The target is the CRP-like protein Clp from Neorhodopirellula pilleata.

Target sequence: MVESQIQWFRKIPAFGGLRAATLQWIQERSVQRMVAQGEFFFREGDPGESLYVMVSGAAEVIRMRGDQSVTLGVMGVGDCFGEMSLIDFCSRSASVVARTDCEAIEVARSTLGKLYRENAEEYAIIMMNLGREVSRRLRKADDRLFMIDRDGFAPSV

Starting minibinder sequence: SKILRMYIFYFYKLFDFLENDKNKGKEINLEYKDDEIPVKLHLSRKEAIDMFVFALRELYKVVS

The predicted pose of the binder on its target:
Amino acid sequence: MVESQIQWFRKIPAFGGLRAATLQWIQERSVQRMVAQGEFFFREGDPGESLYVMVSGAAEVIRMRGDQSVTLGVMGVGDCFGEMSLIDFCSRSASVVARTDCEAIEVARSTLGKLYRENAEEYAIIMMNLGREVSRRLRKADDRLFMIDRDGFAPSV
Amino acid sequence: SKILRMYIFYFYKLFDFLENDKNKGKEINLEYKDDEIPVKLHLSRKEAIDMFVFALRELYKVVS
């Protein structure tokens, strides 16, 4: 299973384009996490310190709306969640709760801090991959508030 | 806001610069002209990475 962690790491969108040596370096500093059915990987409001890759099981992404929970999505084998915490120290915007017994790989933000110091170019690849997601979100918001002018000026909205 | 437009400018300019393998190891000169006084920056490769990550973090706060 340890060798198959590199296979899972290659599937993480944030890790796209990293050298195999870099993936192995990250894998060697990752932690296997076991989360029992009904337990939380993290709760809405928690500090974002890590990302996770699901190796087995399924989990729900939920937010509380008053007294009721709302399911936003389901994470299964191969899915990556919590990766945006690598960008910012902001709190978790949703809870992730195990629907079944789960096994996941956890990569701490501090591991990426060490990567920055040891190989800034590979770190930049990760940040650019996360940047693609931010760019996508900016485009979704652009019609009302954040129209983007690619020439460096505010969009005309 | 004017500051948000500046972050968007740096984000996309530095993204394009860093993504292009031909720029590896190179420095970049940026000029941003949203105000009457233009801002000119000369950034080493490491400084470009740092500025990109800073802009990324600021934009993430807006879209999250």

All structures and binding outcomes here are computed predictions, not assay results.

## Candidate 1

Problem: In binder helix 2, R57 lies against target I87 and hydrogen-bonds to its backbone, while V63 meets target R137 and L138. What does R57→Y + V63→Y do?

Solution: The modelled interaction gets much weaker, with no reliable placement on the target. Losing arginine's hydrogen bond or crowding valine's site could be responsible. The starting design remains the current lead.

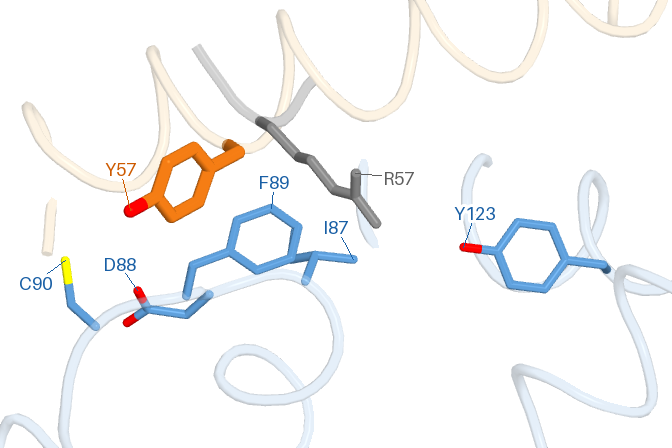
R57→Y near target I87, D88 and F89, with the old side chain gray, the new one orange and target residues blue. The close-ups each come from a single predicted structure, whose polar contacts are dashed; the discussion ignores those that don't recur across predictions.

## Candidate 2

Problem: Y12, in binder helix 1, rests on target S135 and hydrogen-bonds to it. V63 touches target R137 and L138. How does Y12→D + V63→D fare?

Solution: It is predicted to impair binding severely, and its position is uncertain. Aspartate suits helices poorly, and putting its charge beside target L138 may be costly.

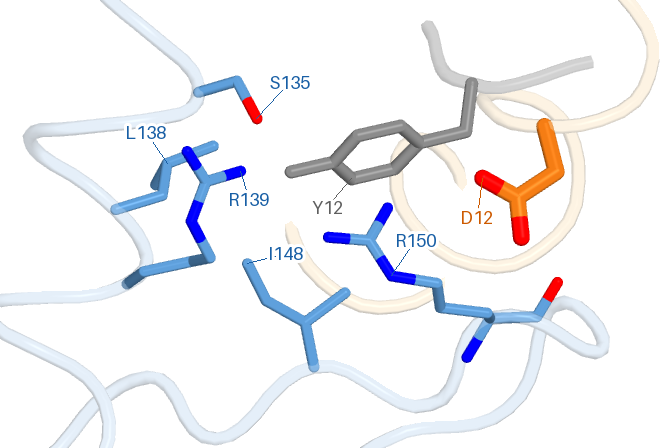
Y12→D, overlaid on the earlier design's pose, near target S135, L138 and R139.

## Candidate 3

Problem: Binder Y12 bonds to target S135, and L59 in helix 2 contacts target L138. What follows from Y12→Q + L59→I?

Solution: This candidate is expected to be a far weaker binder, and no dependable pose emerges. Isoleucine is still hydrophobic but branches nearer the backbone, so shape may matter at 59, although the Y12 swap could contribute.

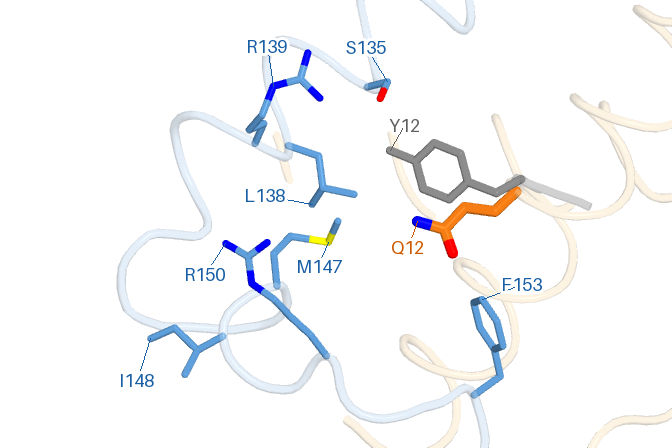
Y12→Q near target S135, L138 and R139.

## Candidate 4

Problem: Binder F11, in helix 1, covers target G131 and S135, loop residue K24 touches target E121, and L59 meets target L138. What about F11→I + K24→V + L59→F?

Solution: These swaps are predicted to weaken binding greatly, leaving the placement unresolved. Glycine leaves room on the target helix that a flat ring plausibly fills better than isoleucine, but the three effects cannot be separated.

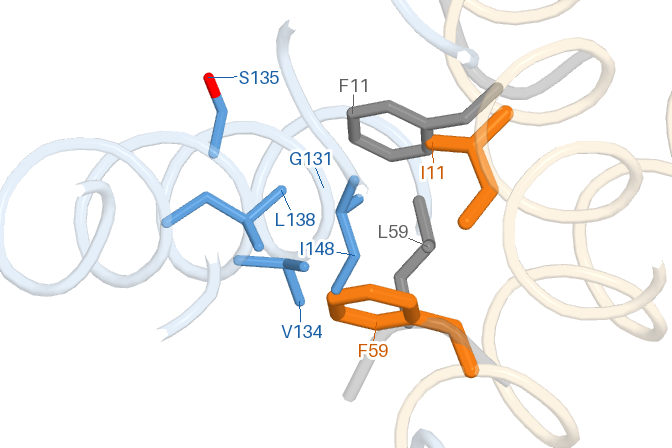
L59→F and F11→I around target G131, S135 and L138.

## Candidate 5

Problem: Binder K24 contacts target E121, and F52 in helix 2 lies across target M127 and M128. How does K24→Y + F52→V compare?

Solution: It is far inferior by the score and lacks a trustworthy pose. Flexible methionines fit well around aromatic rings, and valine may be too short to reach them. The lost lysine charge could also matter.

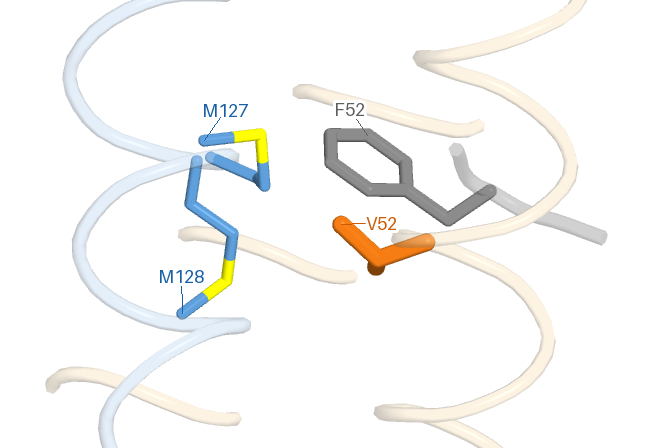
F52→V beside target M127 and M128.

## Candidate 6

Problem: In binder helix 1, F17 has no regular target partner, while E19 forms a salt bridge with target R132. What does F17→Y + E19→A do?

Solution: The modelled interaction gets stronger, and this becomes the current lead. Y17 stays off the target, A19 only grazes target M128, and binder L56 loses contact with target G131. These contacts do not explain the gain, though alanine may help stabilize the helix.

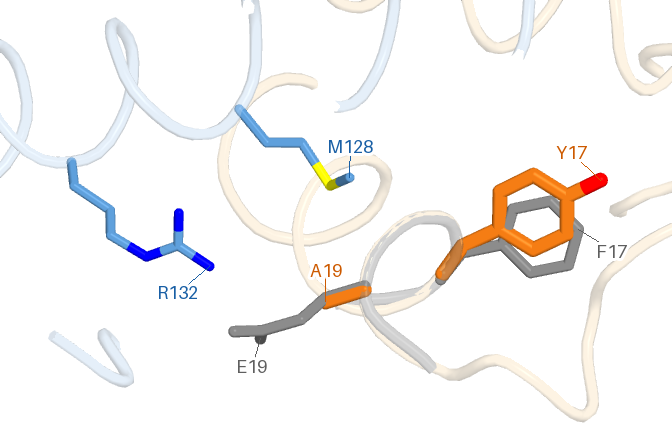
E19→A and F17→Y, with target M128 and R132.

## Candidate 7

Problem: Binder K24 now brushes target E121, D50 in helix 2 hydrogen-bonds to target Y116, and V63 meets target R137 and L138. What follows from K24→R + D50→N + V63→N?

Solution: The combination is predicted to impair binding heavily. R24 gains a salt bridge with target E121 and N50 keeps the hydrogen bond, but N63 hardly reaches target L138. The binder shifts, its I8 and Y12 leaving target I148 and P155. Lost nonpolar contact at 63 is a likely cause.

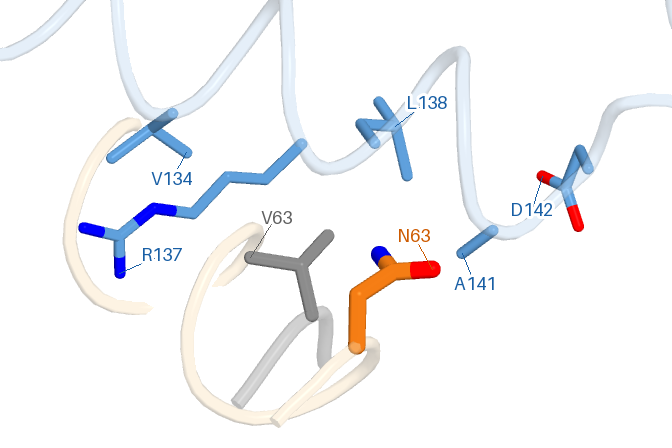
V63→N near target V134, R137 and L138.

## Candidate 8

Problem: Binder Y12 bonds to target S135 and touches P155, while K46 in helix 2 lies against target Y116 and A120. How does Y12→K + K46→V fare?

Solution: Predicted binding is about unchanged, so the current lead stays. K12 contacts target F146 instead, and V46 just skims target Y116. The bond to S135 thus seems dispensable, perhaps because lysine's long chain finds a substitute contact.

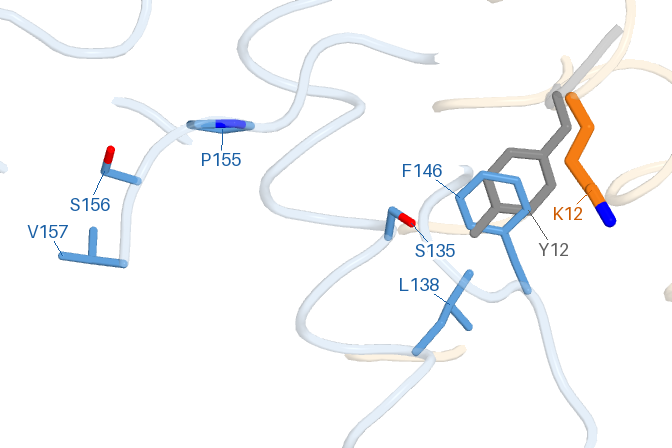
Y12→K near target S135, F146 and P155.

## Candidate 9

Problem: In the current lead, binder R57 rests against target F89, and L59 lightly touches target V134 and L138. What about R57→Q + L59→Q?

Solution: A much weaker binder is expected. Q57 only brushes target I87 and F89, Q59 sits against target L138, and binder Y12 loses target P155. Glutamine may cover the aromatic ring less well than arginine, and its amide is a poor match for leucine.

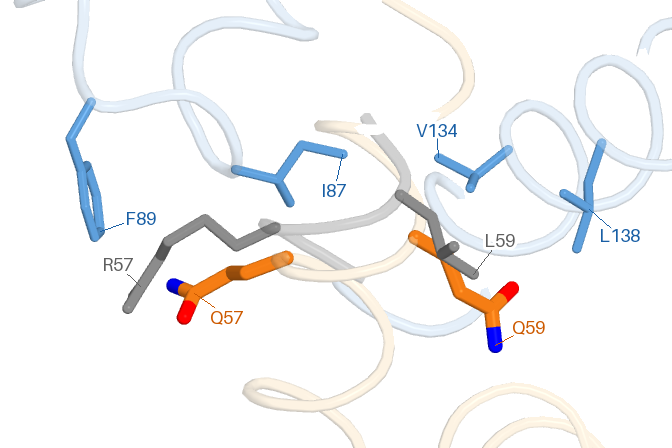
R57→Q and L59→Q with target I87, F89, V134 and L138.

## Candidate 10

Problem: Binder F52 spans target M127 and M128, and L59 grazes target V134 and L138. What does F52→L + L59→A do?

Solution: The modelled interaction gets far weaker, and the pose becomes unreliable. Both side chains shrink, probably leaving hydrophobic surface poorly covered. Nonpolar character alone appears insufficient.

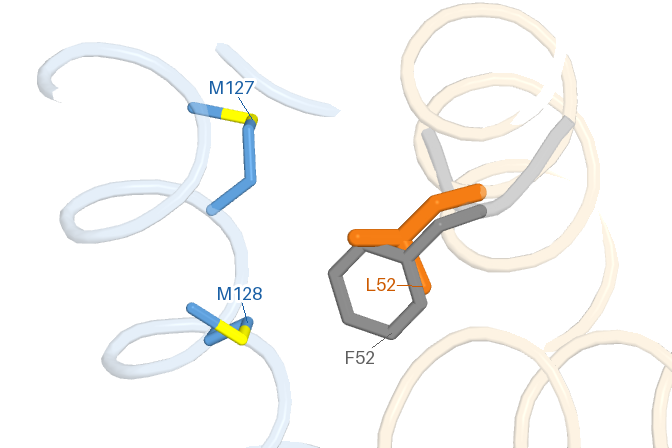
F52→L beside target M127 and M128.

## Candidate 11

Problem: Binder A19 skims target M128, and loop residue K33 has no consistent target contact. How does A19→E + K33→E compare?

Solution: It is about level by the score and is not kept. E19 restores the salt bridge with target R132, E33 stays clear, and binder Y12 loses target P155. The bridge seems to add little, perhaps because water competes for these charges. This also cautions against crediting alanine alone for candidate 6.

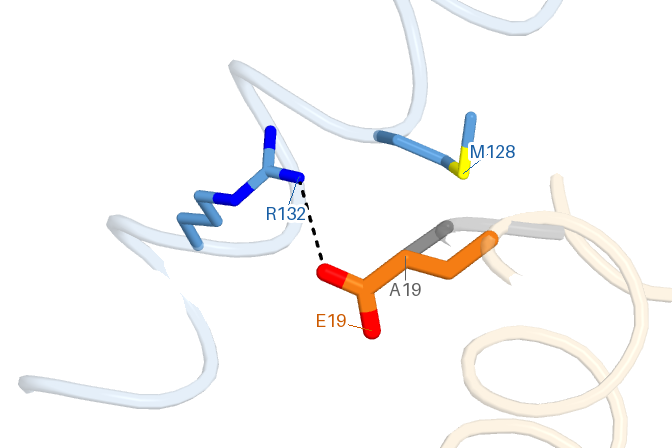
A19→E with target M128 and R132.

## Candidate 12

Problem: Binder Y12 touches target S135 and P155, and F15 in helix 1 lies against target M128 and R132. What follows from Y12→N + F15→I?

Solution: The pair is predicted to weaken binding sharply, with no credible placement. Since 12 tolerates lysine, suspicion falls on losing the F15 ring, which suits both methionine and arginine. Short asparagine may also be a poorer substitute than lysine.

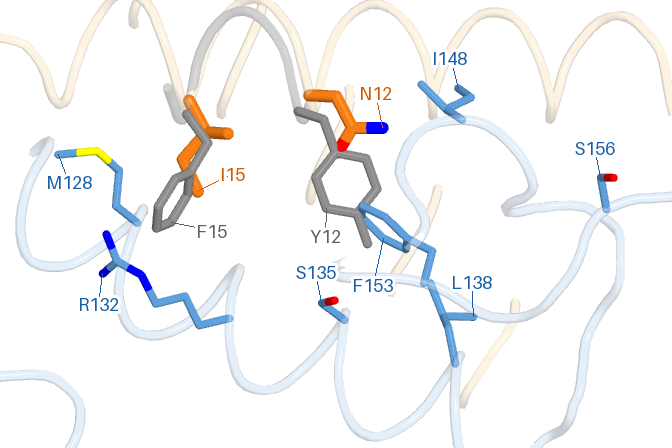
Y12→N and F15→I near target M128, R132 and S135.

## Candidate 13

Problem: In binder helix 1, R5 sits near the similarly charged target R150, and F11 covers target G131 and S135. How does R5→V + F11→G fare?

Solution: It is far inferior by the score, and its pose is uncertain. Any relief from repulsion is probably outweighed by glycine, which removes the ring and tends to loosen helices.

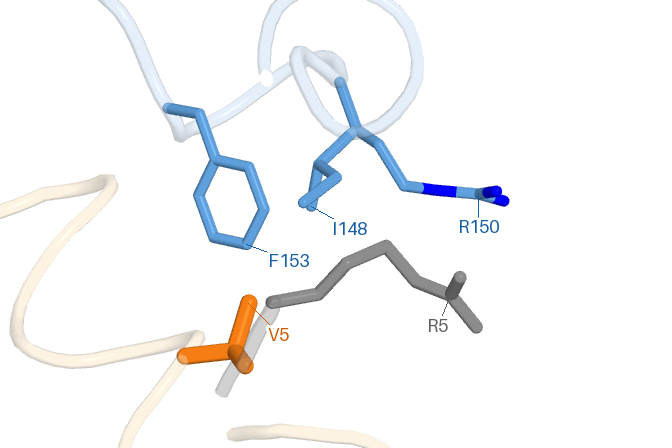
R5→V, overlaid on the earlier design's pose, near target I148, R150 and F153.

## Candidate 14

Problem: Binder F9, in helix 1, contacts target F153. In helix 2, V53 meets target M127, and V63 meets target R137 and L138. What about F9→R + V53→I + V63→W?

Solution: This is expected to be a much weaker binder, without a dependable pose. Tryptophan may overfill the site at 63, as tyrosine may in candidate 1, though either companion swap could share the blame.

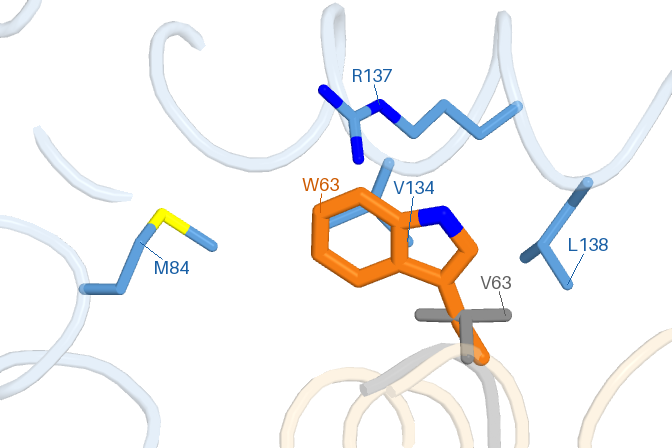
V63→W among target M84, V134, R137 and L138.

## Candidate 15

Problem: Binder R5 lies near positively charged target R150, and loop residue N20 has no regular target partner. What does R5→H + N20→D do?

Solution: It is predicted to improve binding and becomes the current lead. Neither new residue holds a target contact. Binder K46 gains a hydrogen bond to target Y116, while binder I8 leaves target I148. Less charge repulsion may help, but neither swap is tested alone.

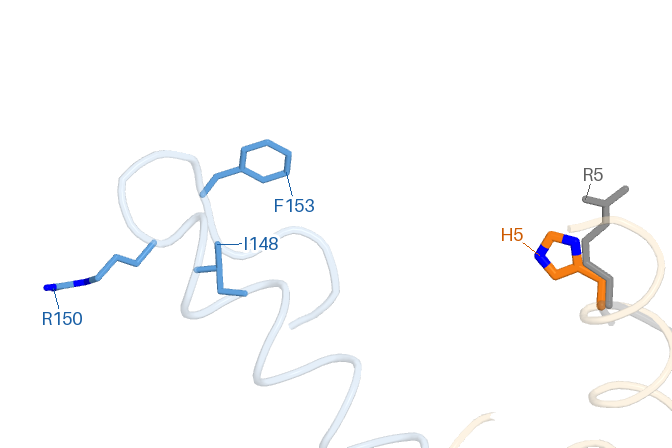
R5→H near target I148, R150 and F153.

## Candidate 16

Problem: K2, H5 and I8, early in binder helix 1, make no lasting target contacts in the current lead. What follows from K2→S + H5→R + I8→T?

Solution: The swaps are predicted to strengthen binding, giving a new current lead. All three positions remain off the target, so contacts offer no explanation. R5 returns without its earlier closeness to target R150, suggesting that arginine here is not inherently unfavorable.

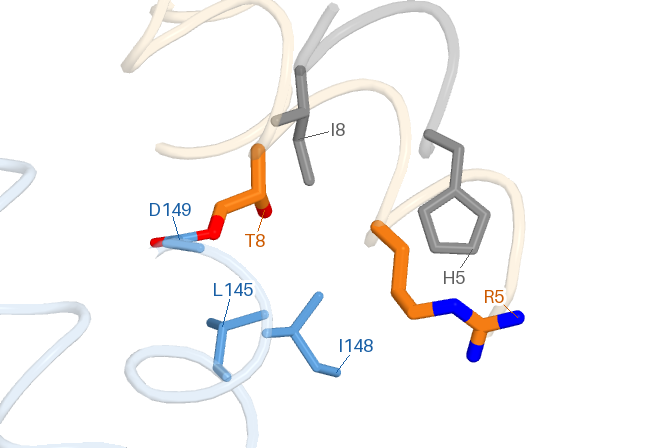
H5→R and I8→T, with target L145, I148 and D149.

## Candidate 17

Problem: In binder helix 1, L4 is now clear of the target, and F9 just brushes target F153. How does L4→I + F9→Y compare?

Solution: The modelled interaction holds roughly steady, and the current lead stays. Neither I4 nor Y9 keeps a target contact. Conservative swaps at this fringe probably have little to disturb.

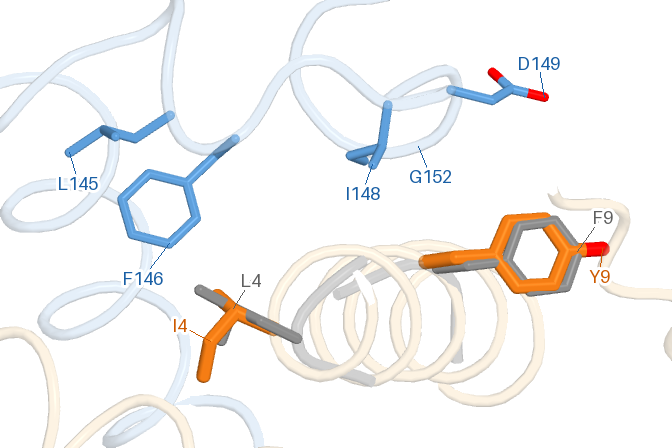
F9→Y and L4→I, with target L145, F146 and I148.

## Candidate 18

Problem: In binder helix 2, I49 meets target A120 and A124, while Y60 nestles among target M84, I87, D88, C90 and V134. What about I49→V + Y60→I?

Solution: The pair is predicted to impair binding greatly. V49 loses target A120, I60 loses target C90, and binder Y12 no longer rests against target S135. Both smaller side chains probably fill their sites less completely.

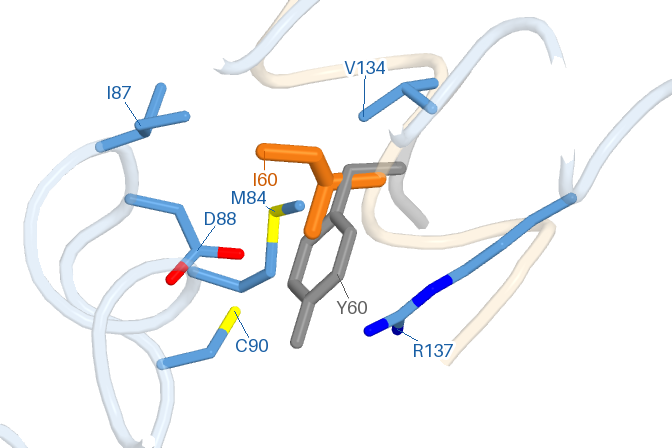
Y60→I among target M84, I87, D88, C90 and V134.

## Candidate 19

Problem: Binder F9 grazes target F153, and M51 in helix 2 has no regular target partner. How does F9→Y + M51→V fare?

Solution: Predicted binding stays about the same, so neither swap is kept. Y9 and V51 remain off the target, while binder I49 gains contact with target Y123. Both swapped positions seem peripheral.

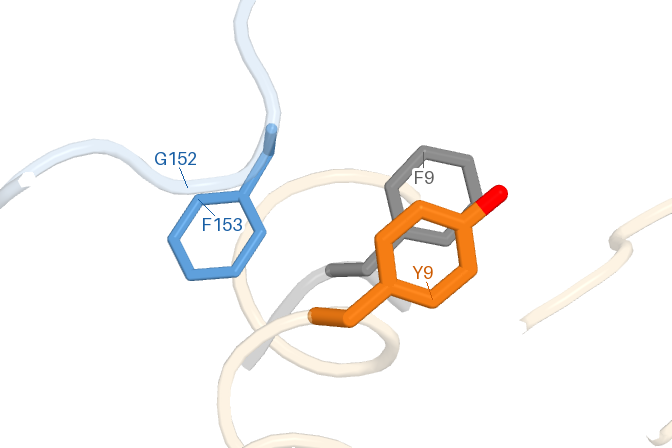
F9→Y near target G152 and F153.

## The best design and what the target wants

Candidate 16 is the best overall, far superior to the start by the score, with a confidently predicted interface. It carries K2→S + I8→T + F17→Y + E19→A + N20→D, none of which makes a sustained target contact.

Final sequence: SSILRMYTFYFYKLFDYLADDKNKGKEINLEYKDDEIPVKLHLSRKEAIDMFVFALRELYKVVS

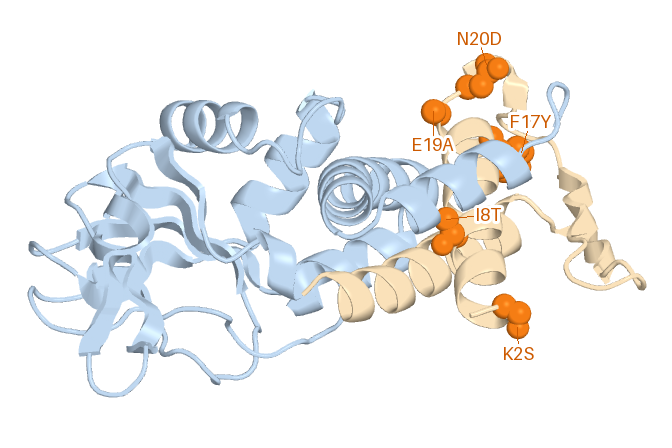
The final complex, with the target pale blue, the binder pale orange and side chains that differ from the start as orange spheres.

The predictions favor preserving a largely hydrophobic face across both binder helices, though swaps made in groups leave individual roles inferred. They favor aromatic rings at binder F11, over target G131 and S135; F15, against target M128 and R132; F52, across target M127 and M128; and Y60, among target M84, I87, D88, C90 and V134.

Aliphatic side chains of the right size complete this face: binder I49 at target A120 and A124, V53 at target M127, and L59 and compact V63 at target L138. Binder L18 and L56 add untested contacts with target M128 and with target I87, M127 and V134, respectively.

Around it, the predictions favor long, charged R57 beside target I87, D88 and F89, and the best design retains binder R45 and D50 as polar partners for target E121 and Y116. Binder position 12 accepts tyrosine or lysine, and a salt bridge from position 19 appears optional. The predictions argue against shrinking the central rings, shortening I49 or R57, reshaping L59, or putting bulky or polar residues at 63. They favor seeking gains at the edges while leaving the central face intact.